# Antibody Recognition of Glycolate Utilization Protein

The target is glycolate utilization protein: MITARTAQHVLAVAADRAATVGVPVNIAVLDAGAHLKAFIRMDGAVLGSIDVAMRKARTAVLFETTSEAVWDYCKPGAPAHALELTNGGLAPFAGGIPLKGPNGETLGAVGISGGTVSQDLEIAQAAVEAFDP

The starting antibody Fv, numbered sequentially along each chain, is: VH: EVQLQESGPSLVKPSQTLSLTCSVTGDSIRRDNWSWIRKFPGNKLEYMGYILILGDTLYHPSLKSRISITRDTSKNQYYLQLNSVTTEDTATYYCASNVIGVWGAGTTVTVSS VL: DIVLTQSPATLSVTPGDSVSLSCRASQSVSERLHWYQQKSHESPRLLIKYVSFRMSGIPSRFSGSGSGTDFTLSINSVETEDFGMYFCQQDWSGIPTFGGGTKLEIK

Co-folded model of the target and the binder:
Amino acid sequence: MITARTAQHVLAVAADRAATVGVPVNIAVLDAGAHLKAFIRMDGAVLGSIDVAMRKARTAVLFETTSEAVWDYCKPGAPAHALELTNGGLAPFAGGIPLKGPNGETLGAVGISGGTVSQDLEIAQAAVEAFDP
Amino acid sequence: EVQLQESGPSLVKPSQTLSLTCSVTGDSIRRDNWSWIRKFPGNKLEYMGYILILGDTLYHPSLKSRISITRDTSKNQYYLQLNSVTTEDTATYYCASNVIGVWGAGTTVTVSS
Amino acid sequence: DIVLTQSPATLSVTPGDSVSLSCRASQSVSERLHWYQQKSHESPRLLIKYVSFRMSGIPSRFSGSGSGTDFTLSINSVETEDFGMYFCQQDWSGIPTFGGGTKLEIK
């Protein structure tokens, strides 16, 4: 189970990387049940990406993979085109990454939104690399 | 770290079935989308298809009638079957992770009499 | 299918030169445009995802830019290890497709 202290550490690393990238973001950490564990909105982050950050993390928890990988189901021509309309709305683009335990189990996820999907991915990857279960 | 390795025959006769195995280490194949890609003589790359997180597949339309991609999550392997091969199927075959972007070393398959 | 057209087909340079490789899509691929490098006798290596996200271990002299249908891979100060083939790839719609490649070779 992700602790509040571990979630705060993930937020701090993400915020530091976002500062280096030069983009203010919303950062969400969800637990294994997809419940919000911790959140920060950096000063200047776009309000519309509050929900997007949480949905990126939720997408990653629910499908036990990166939010971007879910697009391979959703895209035109794919087996479950429009899957993103389910689950109250998914965010099948980069910025959501599972936080994994020692056996590869999904303990939660981080979600980043406020920059380009490339910037969000960079920030999310840095946060995940700091996660030590 | 994730590593992929292709295995299978290097020579297949026309009209037979080409069968290849991809062995994955360092991650579970349940957690990414996994693909087969081939490179023809002349450096043209063709994405053959992939198997998705929940086991569904998507195939190149020109191959759909003769391709099958399957997996065995207990062995952490996934497989390519290509039926009714011709000399035009001579290529280097790669397995690859879609998200991580790691490819196997590739295996060259020649289709000839 | 989405066709990716890469230009030039061959780019001859001296180490130290800075270069740009072009990839044009037949329709918008949003940000789902990726770049691969393939050196002789090696498998392709993913350099850049989502237009501009540089993969771990890829030198900072590689950068990507563009949007919609028009994308560029830039290499600032080419090194001898950079010679080889470069492919763009999209996974926005349908089966993913690759461009025809650009060969980066020593002048």

None of these antibodies has been made or assayed, so all structures and outcomes are computed predictions.

## 1. VH R31K, VL F53Y and VL D91E

With VH R31K, VL F53Y and VL D91E, predicted binding is about level with the starting design, our reference. VH K31 keeps its hydrogen bonds but stops packing against target G104. VL Y53 still covers target S118, L121 and E122, although its backbone bond to S118 disappears. VL E91 shifts a backbone hydrogen bond from target K75 to W71. These conservative edits are not kept.

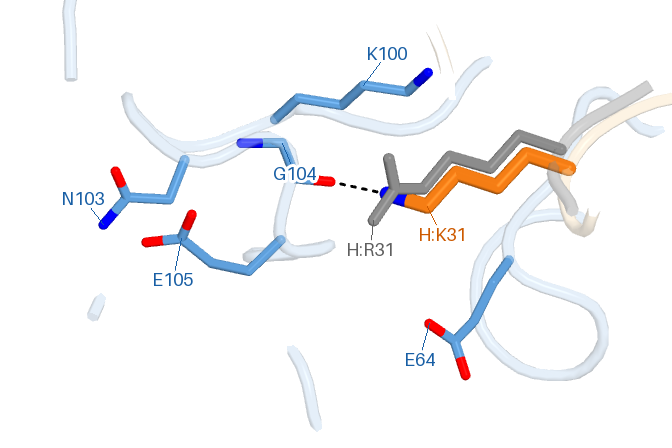
VH R31K is shown with the old side chain in gray, the new in orange, and target residues, including E64, K100 and G104, in blue. Throughout, dashed lines are the polar contacts of just the one model drawn; the text counts only contacts that most of the models share.

## 2. VH T57V

VH T57V leaves the modelled interface essentially unchanged. Threonine and valine are similar in shape, and both only graze target P79 from CDR-H2. The reference stands.

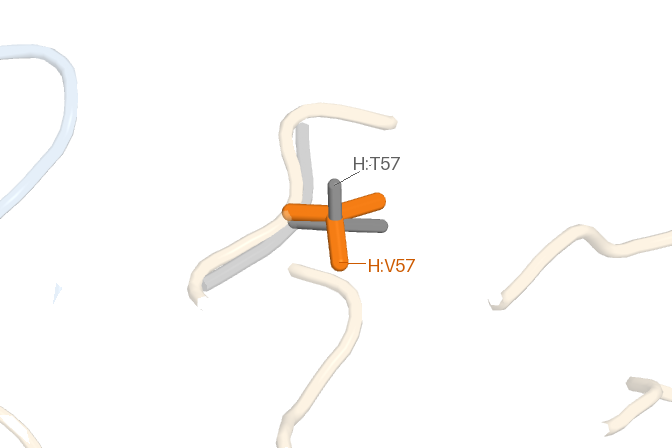
VH T57V has no target residue near enough to be drawn.

## 3. VL W92M

The candidate carrying VL W92M ties with the reference by the score and is set aside. This CDR-L3 position loses its backbone hydrogen bond to target W71, while neighboring VL D91 gains one. Methionine still lies against W71, suggesting that a flexible hydrophobic side chain can replace the ring.

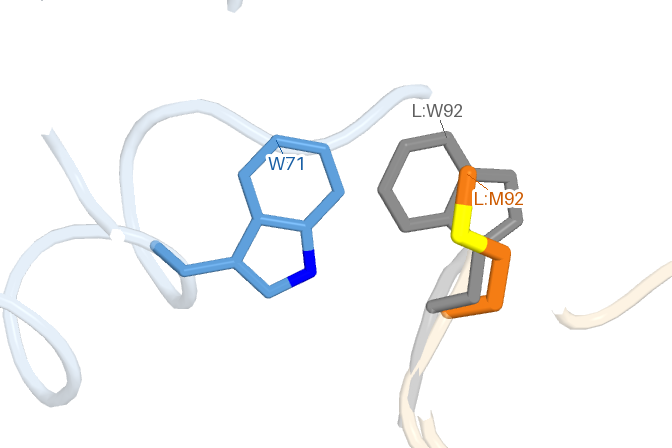
VL W92M is shown beside target W71.

## 4. VH D32S

VH D32S makes no appreciable difference to predicted binding. In CDR-H1, aspartate and serine alike just brush target T65, so the charge appears dispensable. The reference keeps aspartate.

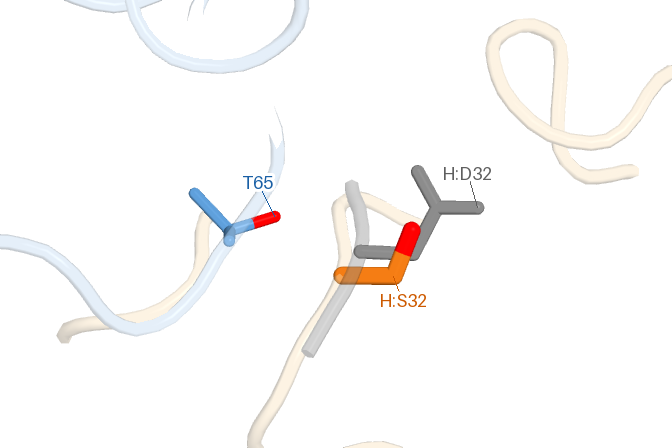
VH D32S is shown near target T65.

## 5. VH Y50I, L52K and G55K

Combining VH Y50I, L52K and G55K in CDR-H2 gives a candidate predicted to bind worse. Isoleucine lacks the hydroxyl and reach of tyrosine, and the hydrogen bonds from this position to target D72 and K75 vanish. VH K52 bonds to the backbone of target D72 but leaves P79, while VH K55 finds no lasting partner. Losing tyrosine is a plausible cause, though not an isolated one. All three edits are dropped.

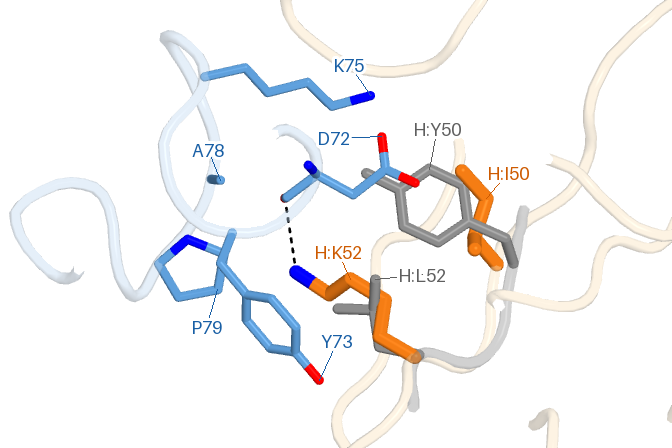
VH L52K and Y50I are shown with target D72, Y73, K75 and P79.

## 6. VH D32K

With VH D32K, the modelled interface is neither better nor worse. Lysine gives up the faint contact with target T65. Negative, neutral and positive side chains have now fared alike here, as expected at a peripheral position. The reference is retained.

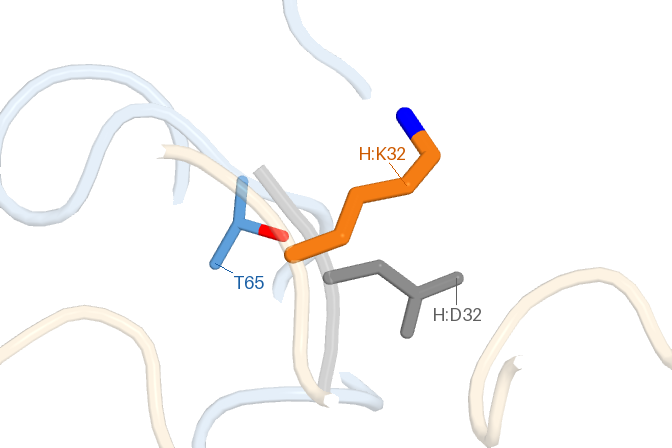
VH D32K is shown near target T65.

## 7. VH D27W

VH D27W is predicted to bind about as well as the reference. The CDR-H1 salt bridge to target K100 disappears, and tryptophan makes no persistent contact, although VH R31 now rests against K100. The bridge may be worth little, or the new packing may compensate. The edit is not adopted.

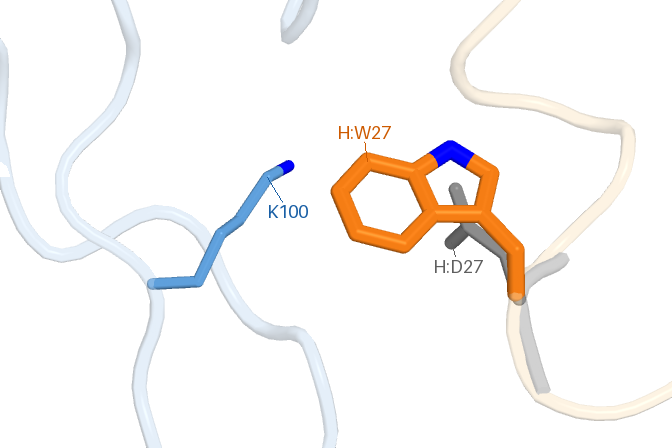
VH D27W is shown with target K100.

## 8. VL E31D

By the score, VL E31D is equivalent to the reference, which stays. The shorter CDR-L1 side chain preserves both the charge and the contact with target V117.

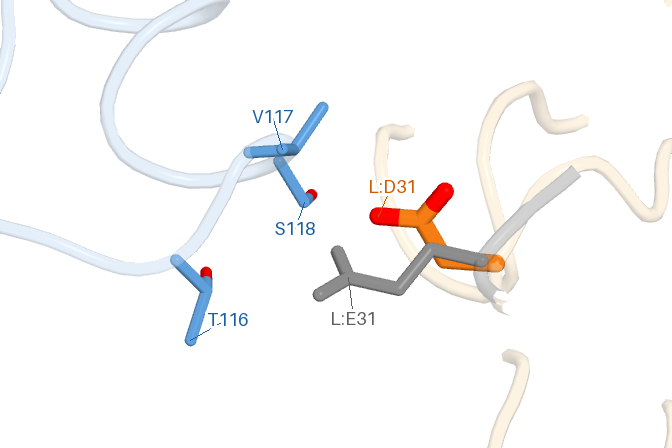
VL E31D is shown with target T116, V117 and S118.

## 9. VH L58R, VH N98Y and VL S52E

The modelled interface deteriorates with VH L58R, VH N98Y and VL S52E. Yet each new residue adds packing: VH R58 against target P79, VH Y98 against D72, and VL E52 against S118. The latter two also retain their hydrogen bonds. Meanwhile, VH L52 loses touch with target P79. The larger side chains may disturb the fit, but the contacts identify no single cause. None is kept.

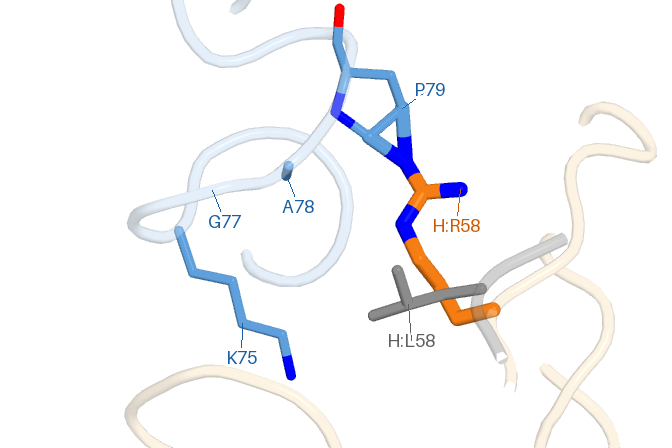
VH L58R is shown beside target K75, G77, A78 and P79.

## 10. VL R32N

VL R32N is predicted to bind better and becomes the reference. Arginine in CDR-L1 had bonded to the backbone of target E68 and lain against W71, whereas asparagine only skims W71. Elsewhere, VH I53 meets target Y73 and VL D91 bonds to W71, but both contacts also arose in candidates that did not improve. The contacts thus leave the gain unexplained; one possibility is that holding a long, charged side chain here costs more than it returns.

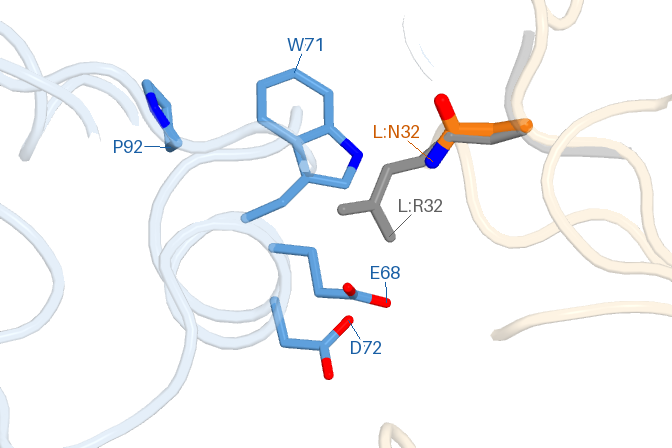
VL R32N is shown with target E68, W71, D72 and P92.

## 11. VH R30G, VH L52R and VL Y50F

Together, VH R30G, VH L52R and VL Y50F leave predicted binding where it was. VH position 30 has no stable contact in either form. VH R52 adds a salt bridge to target D72 and still covers Y73 and P79. VL F50 preserves its CDR-L2 packing but, lacking a hydroxyl, cannot bond to target E68. Gains and losses may cancel, and the reference holds.

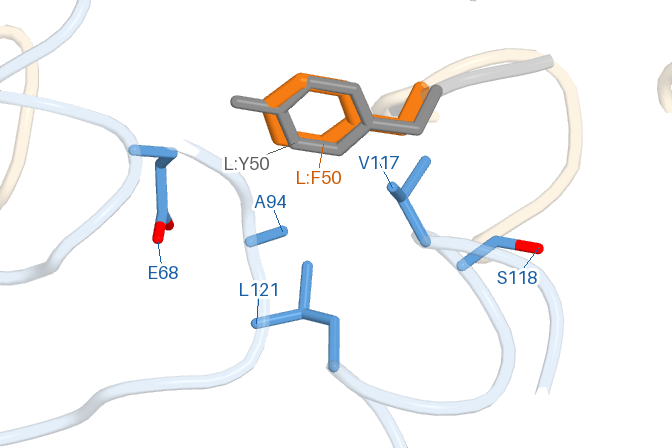
VL Y50F is shown among target E68, A94, V117, S118 and L121.

## 12. VH W34Y, VH I100S and VL S93A

The candidate with VH W34Y, VH I100S and VL S93A is superior by the score, and all three edits enter the reference. Neither VH position engages the target steadily, before or after, and VL A93 sits as lightly against target K75 and P76 as serine did. Elsewhere, VH R31 forms a salt bridge with target E64, and VL Y50 reaches S118. An indirect effect on loop positioning is conceivable, but no one edit can be credited.

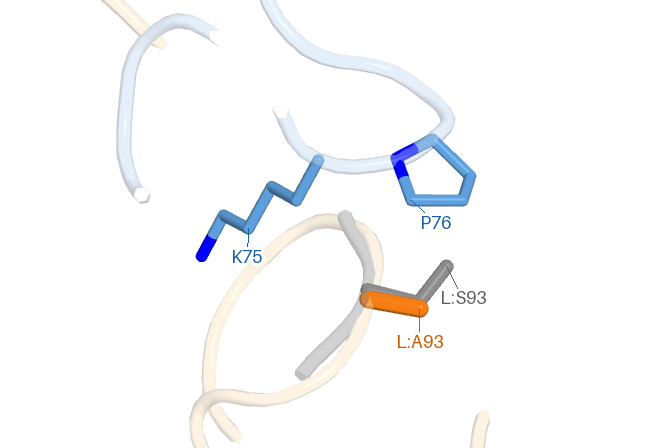
VL S93A is shown near target K75 and P76.

## 13. VL F53W

VL F53W is predicted to bind worse and is discarded. Tryptophan meets the same helical target residues as phenylalanine, S118, L121 and E122, so the contacts do not account for the decline. The bulkier double ring may fit this surface less comfortably.

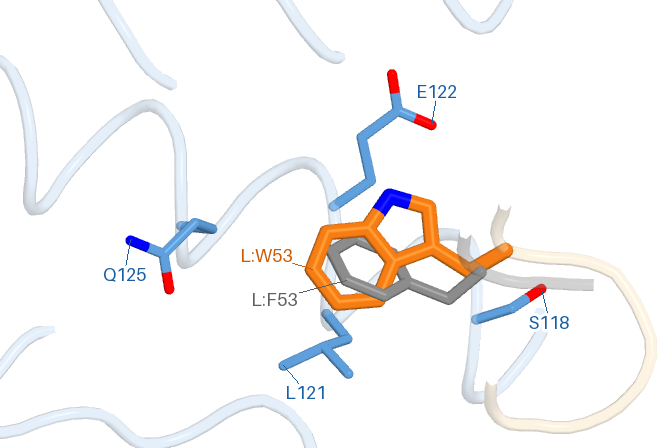
VL F53W is shown against target S118, L121, E122 and Q125.

## 14. VH Y50W, VL S52R and VL F53S

With VH Y50W, VL S52R and VL F53S, the modelled interface deteriorates sharply. VH W50 lies against target D72 and K75 but loses the hydrogen bonds to both. In CDR-L2, VL R52 no longer bonds to target S118, and VL S53 falls short of L121 and E122. Two separate patches lose contacts at once, so their shares cannot be assigned. The reference is unchanged.

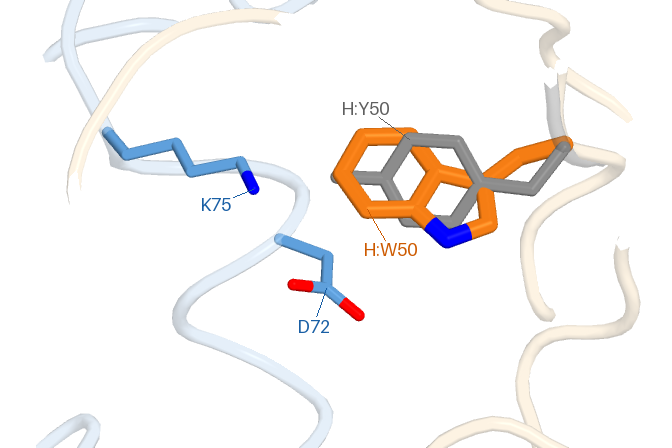
VH Y50W is shown with target D72 and K75.

## 15. VH L52P, VL E31Q and VL F53G

A candidate bearing VH L52P, VL E31Q and VL F53G is roughly level by the score and is not carried forward. VH P52 keeps target Y73 but loses D72 and P79, while VL Q31 settles closer to target V117. VL G53 surrenders nearly all the contact of the ring. That this is tolerated, at least in combination, cautions against blaming the previous decline on phenylalanine loss alone.

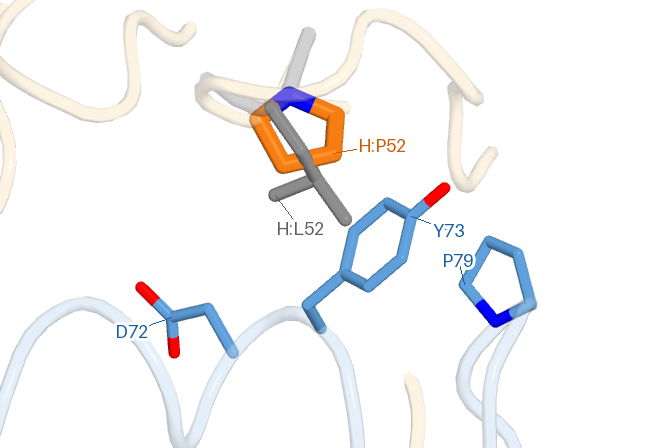
VH L52P is shown with target D72, Y73 and P79.

## 16. VL S52A

The modelled interface improves with VL S52A, which joins the reference. Alanine gives up the hydrogen bond to target S118 and retains only a glancing contact, so no new interaction explains the gain. The serine bond may not have repaid the cost of shedding water. A preference for small size would also fit the poorer candidates carrying glutamate or arginine here, although both contained other edits.

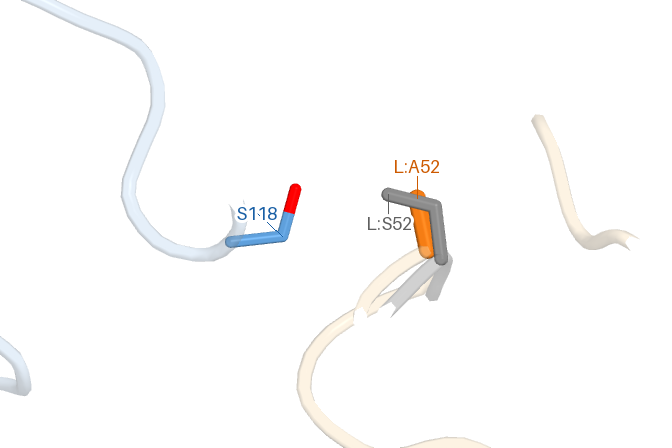
VL S52A is shown beside target S118.

## What the target wants from a binder

The best design carries VH W34Y and I100S with VL R32N, S52A and S93A. It is predicted to bind far better than the start, and its modelled interface is confidently placed.

Its sequence is: VH: EVQLQESGPSLVKPSQTLSLTCSVTGDSIRRDNYSWIRKFPGNKLEYMGYILILGDTLYHPSLKSRISITRDTSKNQYYLQLNSVTTEDTATYYCASNVSGVWGAGTTVTVSS VL: DIVLTQSPATLSVTPGDSVSLSCRASQSVSENLHWYQQKSHESPRLLIKYVAFRMSGIPSRFSGSGSGTDFTLSINSVETEDFGMYFCQQDWAGIPTFGGGTKLEIK

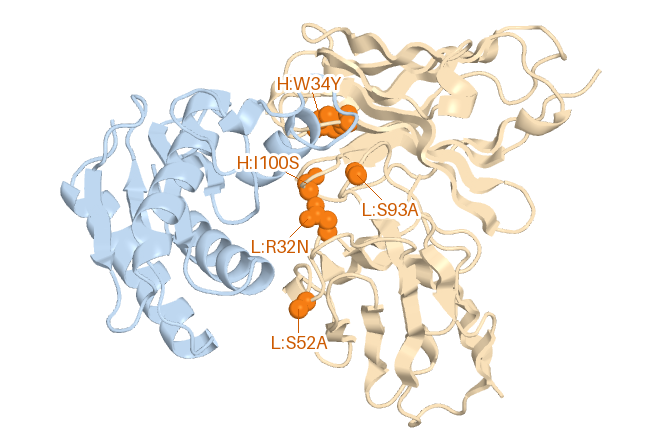
The final complex is shown with the target in pale blue, the binder in pale orange, and side chains that differ from the start as orange spheres.

The predictions favor a mix of polar and hydrophobic partners around target E68 to P79. VH N33 and Y50 supply hydrogen bonds to target A69, D72 and K75. Tyrosine at VH 50 seems worth preserving, since both candidates replacing it fare worse, albeit with other edits. Hydrophobic VH L52, I53 and L54 surround target Y73, with VH D56 adding a hydrogen bond, while VH V99 covers target T66, E68 and A69.

Target E68 pairs with positively charged VL K49 and the hydroxyl of VL Y50, whose ring reaches target A94, V117 and L121. Target W71 accepts tryptophan or methionine at VL 92, and the CDR-L3 backbone bonds to target W71, K75 and P76.

Beside these contacts, the predictions favor smaller side chains: asparagine over arginine at VL 32, and alanine over serine at VL 52. VH 27, 32 and 57 and VL 31 tolerate the replacements tried. The predictions argue against tryptophan at VL 53, and against assuming that more bulk or another hydrogen bond will improve the fit.